The target is a DUF922 domain-containing protein from Sphingomonas.

Target sequence: MQTALAAPALLAALLALQGSTTPFDGIPDVRIEEYAVGGRSVAAIRRAIDAARPTDPNDGKRVDGLSRWNINWRWRRDPQGVCSTSLDNISFSAVVTVPRLADPDVPARVRAQFDRFRATLLAHEDGHVRYAWDHRGDVVTAMNAAGCAGIKDAGMAAVRKIGEHDVAYDKATRHGADVITPFR

Starting minibinder sequence: EEEEWGNMTAIILFRYEEDDDDTYIEIVIRFYESDDDDDDDDDDRRLVEVIIIRYRRNDDDEEIEVEIRRF

Structure prediction before any mutation:
């Protein structure tokens, strides 16, 4: 009778291991946009990144990577006058923008350096997008506690706290600076 | 029996930039309110608040700036 109990635990362990190797795994509606960069040397590729990297629409600055996440939430007042929401009334999407090598003949050593930079950048963006995804339920909790008069402000405050976590995380760990391998 | 619905959207832009000695993080949160429950388009949304959080760290200094604009 002992063989049947081992299989579920083994499957859970294998799934947990897989989650660490795939950016944005388990998060619906995440899109990775890429900008192509040419060149075959570190210096040429760095110049191509500088020339092609996205512009932050808020202030016009150029950045190596950019992510955007979008949360929509709805709430209702029922016939009894109770205001509430639920996870089914939260939608989430994200767009992450990172560079991609365009030249197929990049020397292996240069490609490996770029791949480390890109992989660590994606892992960093995954951390921020995943926190927002995992904590979208905080919007529900805050709103359901607020009553009708406060429900809109409570949702906005909960989203603000989710966004503020990204700063607190990088500030607290300094590991954020060590997570991304810069491309130089 | 009747129901009433409210609807909001937030778009959060996250920017990360790191140089040898410097870390820069910017978060922009734009809150929008919608008037109706059948609108899938963005053209009816009203911008109601923008929050900009800027964090900069180098070897010597660390600072956070927050800007909030309400409409």

All structures and outcomes here are computed predictions, and none has been tested in the lab.

The first variant changes the binder's E to R at position 3, A to P at position 10 and R to K at position 15. The modelled interaction gets much weaker. In the starting design, binder E3, in a loop, forms a salt bridge with target R76. On the binder's first strand, A10 makes a backbone hydrogen bond with target I71, and R15 forms salt bridges with target D56 and D59. The variant cannot be placed reliably, so its contacts are unknown. Proline is a plausible culprit because it lacks the backbone NH used in strand pairing, but no substitution is tested alone.

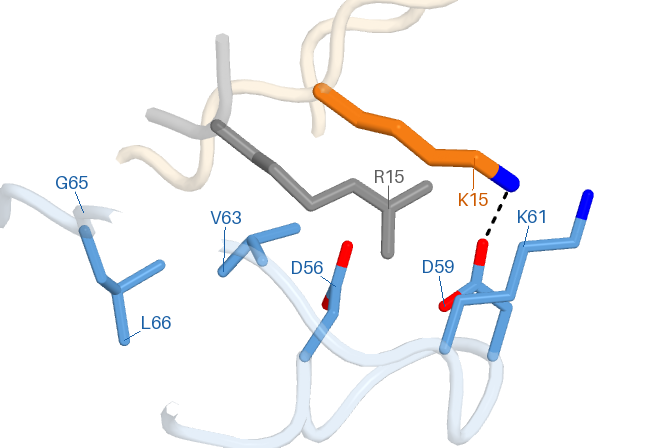
R to K at binder position 15, with the old side chain in gray, the new one in orange and target residues, including D56, D59 and K61, in blue. In every panel, a dashed line is a polar contact in that particular model; a bond that most other predictions lack is treated as absent in the text.

Again from the starting design, a variant takes Y to E at position 24, D to E at position 37 and F to Y at position 71. Predicted strength stays about the same. Binder Y24, on the second strand, and D37, in a loop, only graze target K61 and R74 respectively, and their replacements make no lasting contact. Neither ring at the binder's tail engages the target. The binder docks differently, which these contacts do not explain.

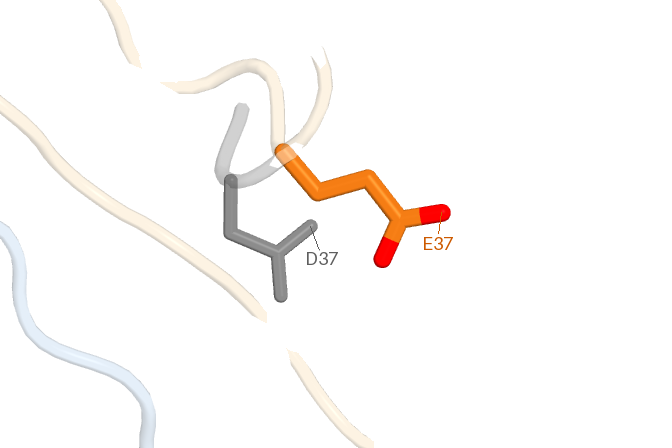
D to E at binder position 37, with the old binder laid onto the new pose and no target residue near enough to draw.

Changing E to I at position 4 leaves the modelled interaction much as it was. This first-strand residue keeps its backbone hydrogen bond with target R77, and isoleucine adds some packing against the same arginine. The backbone probably matters more here than the side chain.

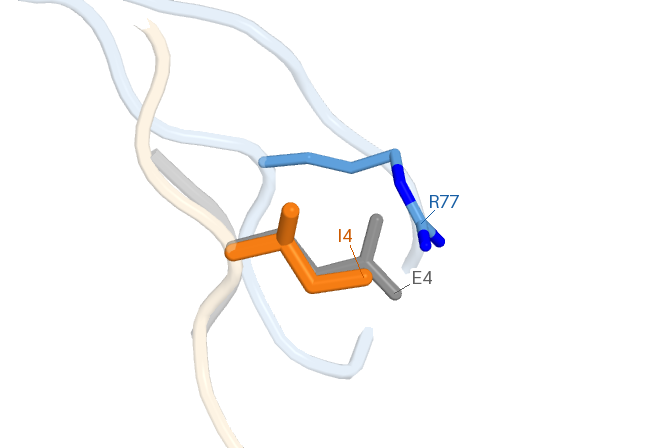
E to I at binder position 4, beside target R77.

Next come three first-strand substitutions: E to D at position 4, M to W at position 8 and F to Q at position 14. Together they weaken the modelled interaction, although all three keep their backbone bonds. Binder M8 rests against target W73, W75, K152 and M156, while the stiffer tryptophan misses W75. Binder F14 touches target H124, E125, H128 and D166, while glutamine keeps only H128, adding a hydrogen bond to it. Reduced packing at either site could explain the drop, and the starting design stays.

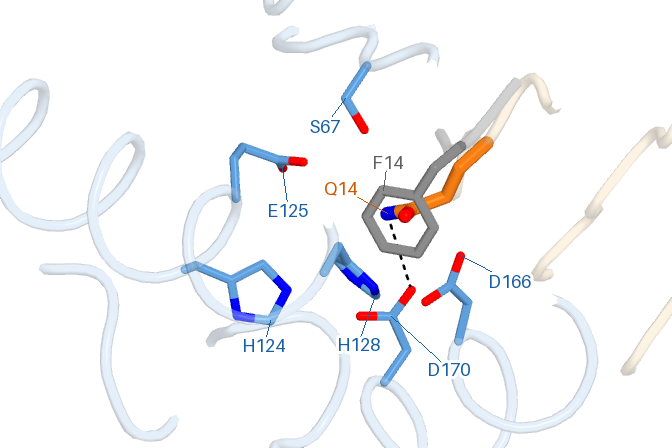
F to Q at binder position 14, among target residues including H124, E125, H128 and D166.

With I to V at position 27, the modelled interaction gets stronger. This second-strand position faces a target helix, where isoleucine contacts D166 and V167. Valine, one carbon smaller, contacts target G163 and V167, and binder F14 gains a contact with target D170. The smaller side chain may let the sheet settle more comfortably against the helix. This becomes the best design so far.

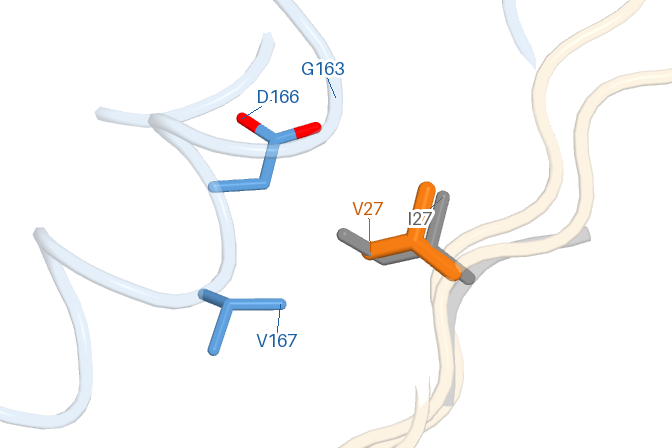
I to V at binder position 27, facing target G163, D166 and V167.

Substituting F to P at position 14 strengthens the modelled interaction. Phenylalanine has a backbone hydrogen bond with target S67 and lies against target W69, H124, H128, D166 and D170, whereas proline simply leans on S67. Binder R15 also loses contacts with target D59 and V63. In exchange, it no longer sits near the like charge of target K61, and binder I25 gains packing against target V167 and K171. Proline may reshape the first strand to the benefit of other positions, since its own contacts do not explain the gain. P14 is carried forward with V27.

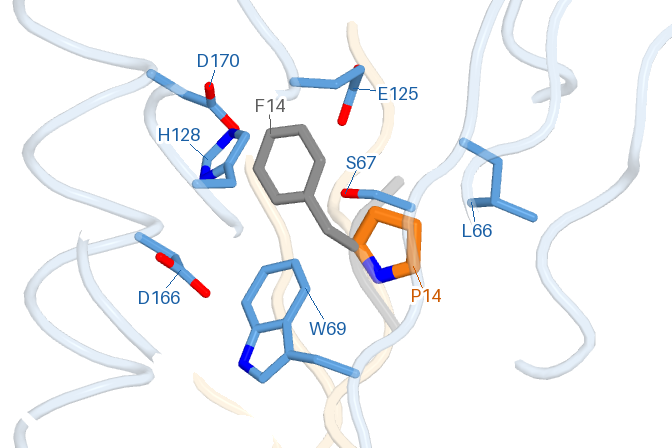
F to P at binder position 14, with target residues including S67, W69, H128 and D166.

Going from I to A at position 12 makes little difference to predicted strength. Alanine preserves this first-strand residue's backbone bond and packing with target W69 but no longer reaches target V159. The extra bulk appears dispensable, though with nothing gained, binder I12 stays.

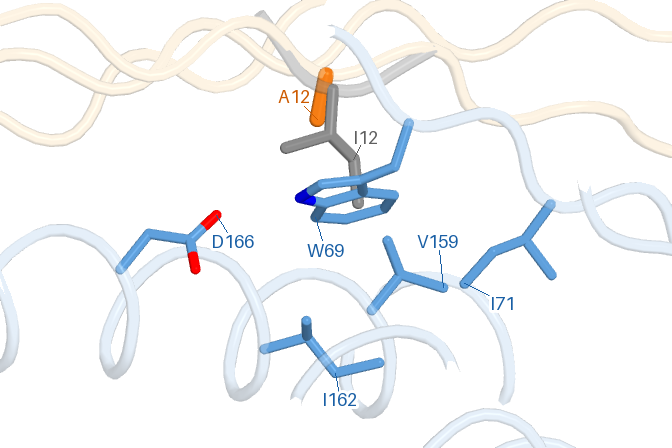
I to A at binder position 12, near target W69, I71 and V159.

Another variant combines L to E at position 13, R to W at position 45 and R to E at position 69. The modelled interaction holds about level. On the first strand, binder E13 touches target R68 as leucine does, but brings a negative charge near target D56. Binder W45, on the third strand, brushes target N72, which the arginine does not, and position 69, on the fourth, has no stable contact either way. Binder T9 shifts its hydrogen bonding from target N72 to N70 and the I71 backbone. These effects may be small or may cancel, and the variant is set aside.

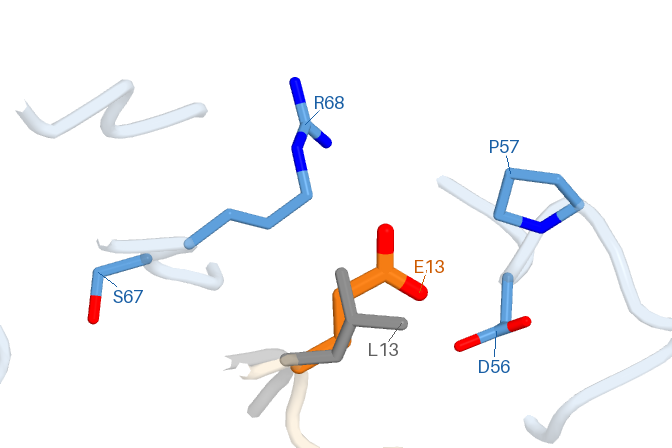
L to E at binder position 13, with target D56, P57, S67 and R68.

After I to E at position 11, the modelled interaction is neither clearly stronger nor weaker. The first-strand isoleucine lies against target R68. Glutamate could in principle pair with that arginine, but it only skims target W69 and N70. Gains elsewhere, including a restored salt bridge between binder R15 and target D59, may offset the lost packing. Binder I11 remains.

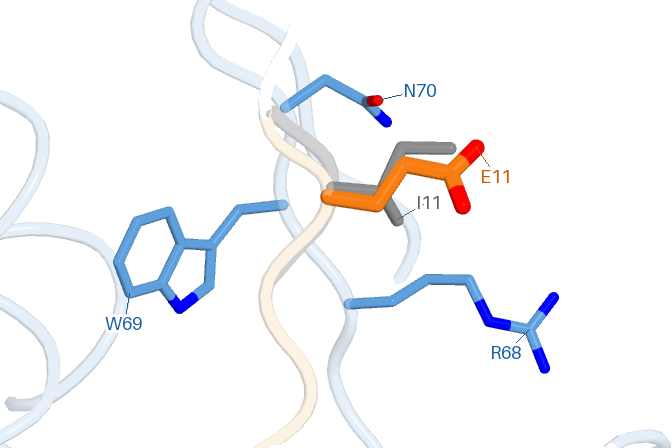
I to E at binder position 11, alongside target R68, W69 and N70.

Combining N to Q at position 7, E to Y at position 17 and R to W at position 45 gives a stronger modelled interaction. On the first strand, binder Q7 retains asparagine's hydrogen bond to target N72 and contact with R74, and the longer side chain also packs against N72. Binder Y17 rests on target K61, which glutamate hardly reaches, and aromatic rings often suit lysine's long, charged side chain.

Binder W45 again grazes target N72, and binder T9 again switches to target N70 and I71. Both features appear in the earlier W45 variant without a net gain, which hints that position 7 or 17 contributes, but the credit cannot be divided. All three substitutions join the best design so far.

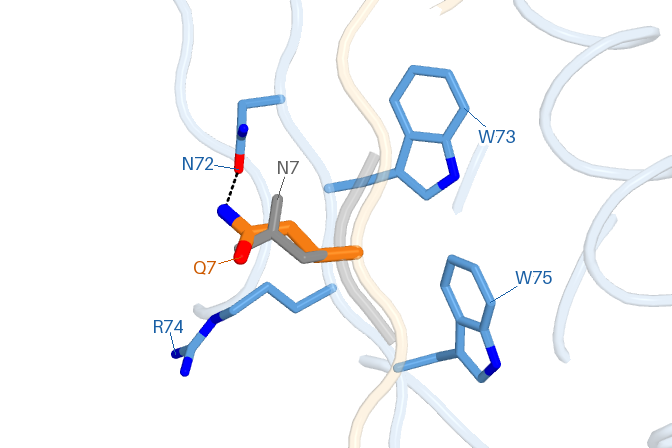
N to Q at binder position 7, across from target N72, W73, R74 and W75.

A substitution of L to M at position 13 has no clear effect on predicted strength. In the best design so far, this first-strand leucine touches target D56, while methionine touches target R68 instead. One contact seems about as useful as the other, and leucine is retained.

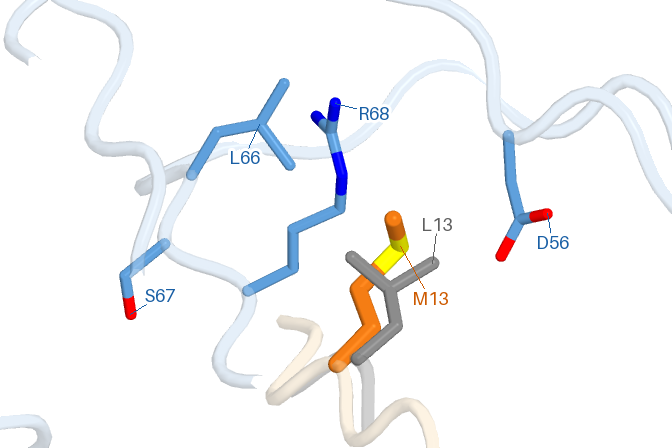
L to M at binder position 13, with target D56, L66, S67 and R68.

With I to N at position 29, the modelled interaction becomes much weaker. The second-strand isoleucine lies against R160 of the target helix, whereas asparagine makes only glancing contact with target G163. Binder P14 also loses its contact with target D166. A likely reason is that a polar amide between sheet and helix gives up water without finding a hydrogen-bond partner. The design keeps I29.

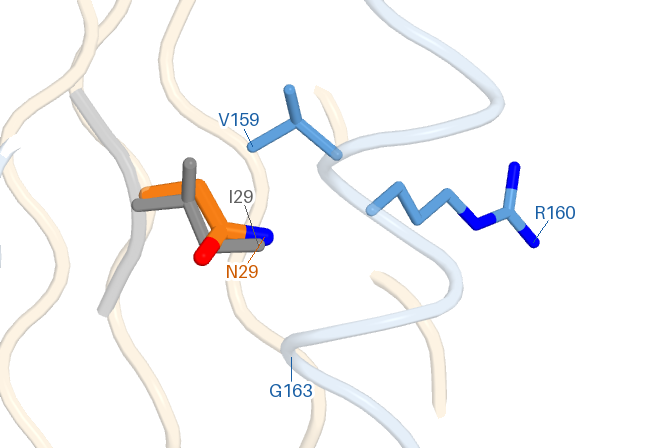
I to N at binder position 29, facing target V159, R160 and G163.

The next variant takes P to Y at position 14, Y to D at position 17 and W to D at position 45. Predicted strength falls sharply. Binder P14, which now touches target H128 and D166, gives way to a tyrosine that regains the backbone bond with target S67 and hydrogen-bonds to target D170. However, neither aspartate holds on to the target, so the contacts these positions make with target K61 and N72 disappear. Binder T9 and A10 also lose hydrogen bonds to target I71 and N70 respectively. A loosened first strand may be responsible, though no single substitution can be blamed, and none is kept.

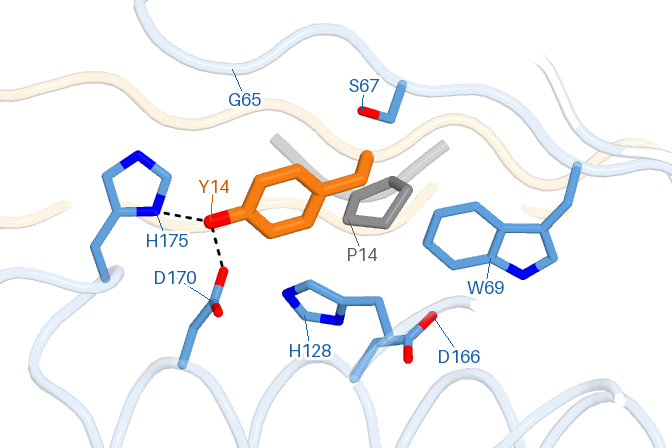
P to Y at binder position 14, among target residues including S67, H128, D166 and D170.

Changing I to F at position 25 leaves the modelled interaction about as strong as before. From the second strand, both side chains contact target D170 and K171. The ring reaches target R174 and H175 but gives up V167, apparently an even trade, so isoleucine stays.

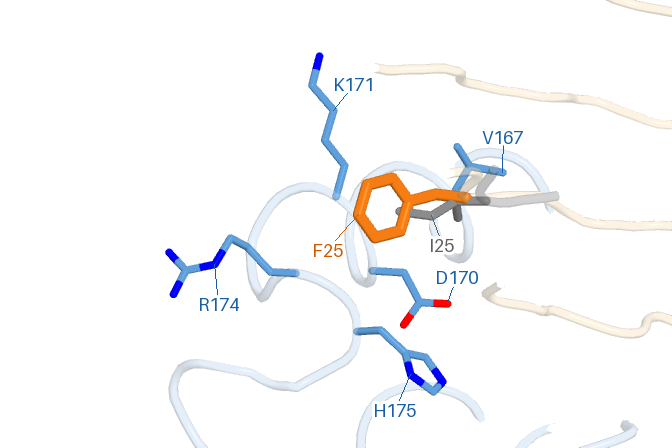
I to F at binder position 25, with target V167, D170, K171, R174 and H175.

For E to Q at position 4, predicted strength is essentially unchanged. The backbone bond with target R77 survives removal of the charge, as it does with isoleucine, supporting the idea that this side chain matters little. The substitution is not carried forward.

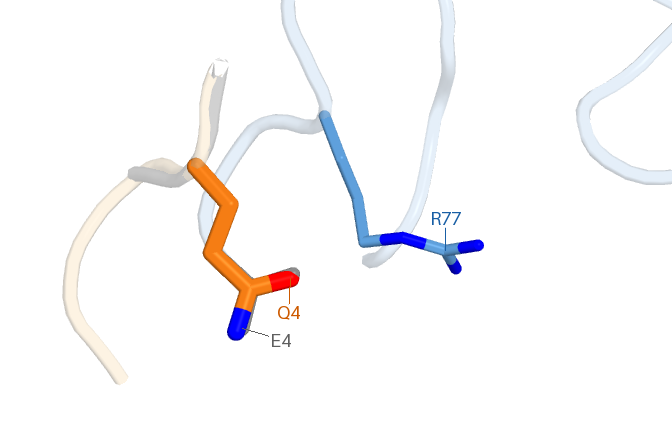
E to Q at binder position 4, next to target R77.

A variant with F to Y at position 31 roughly matches the best design so far in modelled strength. Either ring extends from the second strand onto a hydrophobic patch of target W73, M156 and V159. Tyrosine adds hydrogen bonds to the target backbone at M156 and R160, but these may only repay the cost of taking its hydroxyl out of water. Phenylalanine stays.

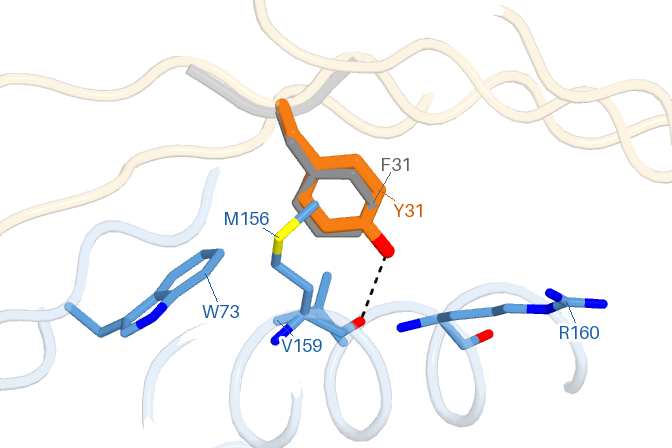
F to Y at binder position 31, with target W73, M156, V159 and R160.

With E to M at position 33, the modelled interaction stays about the same. The second-strand glutamate both packs against target K152 and forms a salt bridge with it. Methionine keeps only the packing, suggesting that the charge pair is optional. Binder I53 gains contact with target G163 while binder I29 loses contact with target R160, so losing that contact alone probably does not explain the earlier asparagine result. Glutamate is retained.

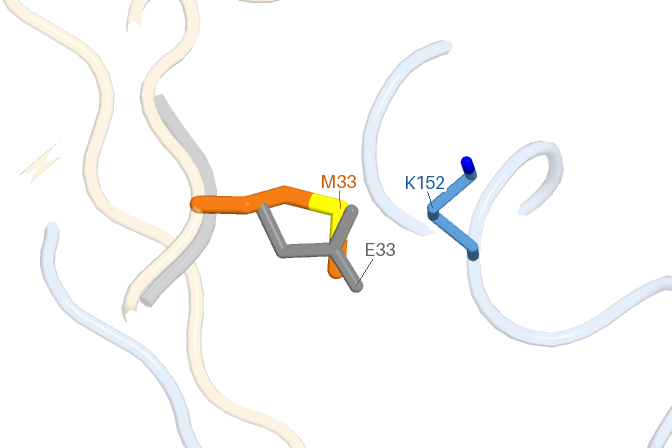
E to M at binder position 33, beside target K152.

The best design overall carries N to Q at position 7, F to P at position 14, E to Y at position 17, I to V at position 27 and R to W at position 45. Its modelled interaction is much stronger than the starting design's, and its interface is predicted with confidence.

Final sequence: EEEEWGQMTAIILPRYYEDDDDTYIEVVIRFYESDDDDDDDDDDWRLVEVIIIRYRRNDDDEEIEVEIRRF

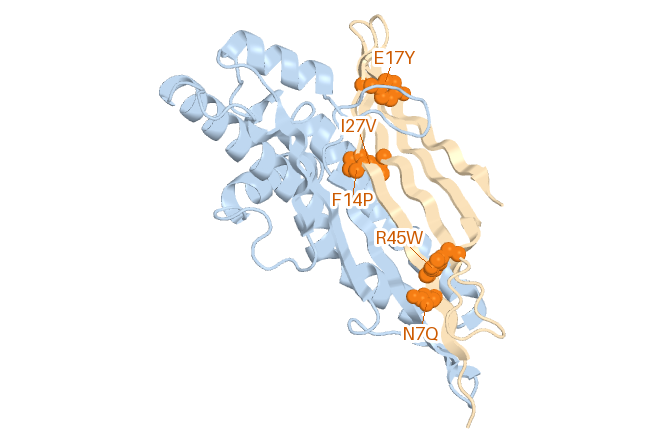
The whole final complex, with the target in pale blue, the binder in pale orange and side chains that differ from the start as orange spheres.

The predictions favor a binder that extends the target's sheet, with binder positions 4, 6, 8, 10 and 12 pairing backbone to backbone with target R77, W75, W73, I71 and W69. Side chains have some freedom at binder positions 4 and 11 to 13. The best design places a flexible, hydrophobic M8 against target W73 and W75, and polar Q7 and T9 by target N72 and N70. Further along the binder, proline is preferred to phenylalanine at position 14, R15 meets the target's acidic D56 and D59, and aromatic Y17 covers target K61. Binder Q7, Y17 and W45 are supported only as a group.

Against the target helix, the predictions favor a hydrophobic face: a small valine at binder position 27, a nonpolar isoleucine at 29, an aromatic ring at 31, and either isoleucine or phenylalanine at 25. The clearest thing to avoid is a polar residue such as asparagine at 29. Proline at 10, tryptophan at 8, glutamine or tyrosine at 14, and aspartate at 17 or 45 also call for caution, although each appears only alongside other substitutions.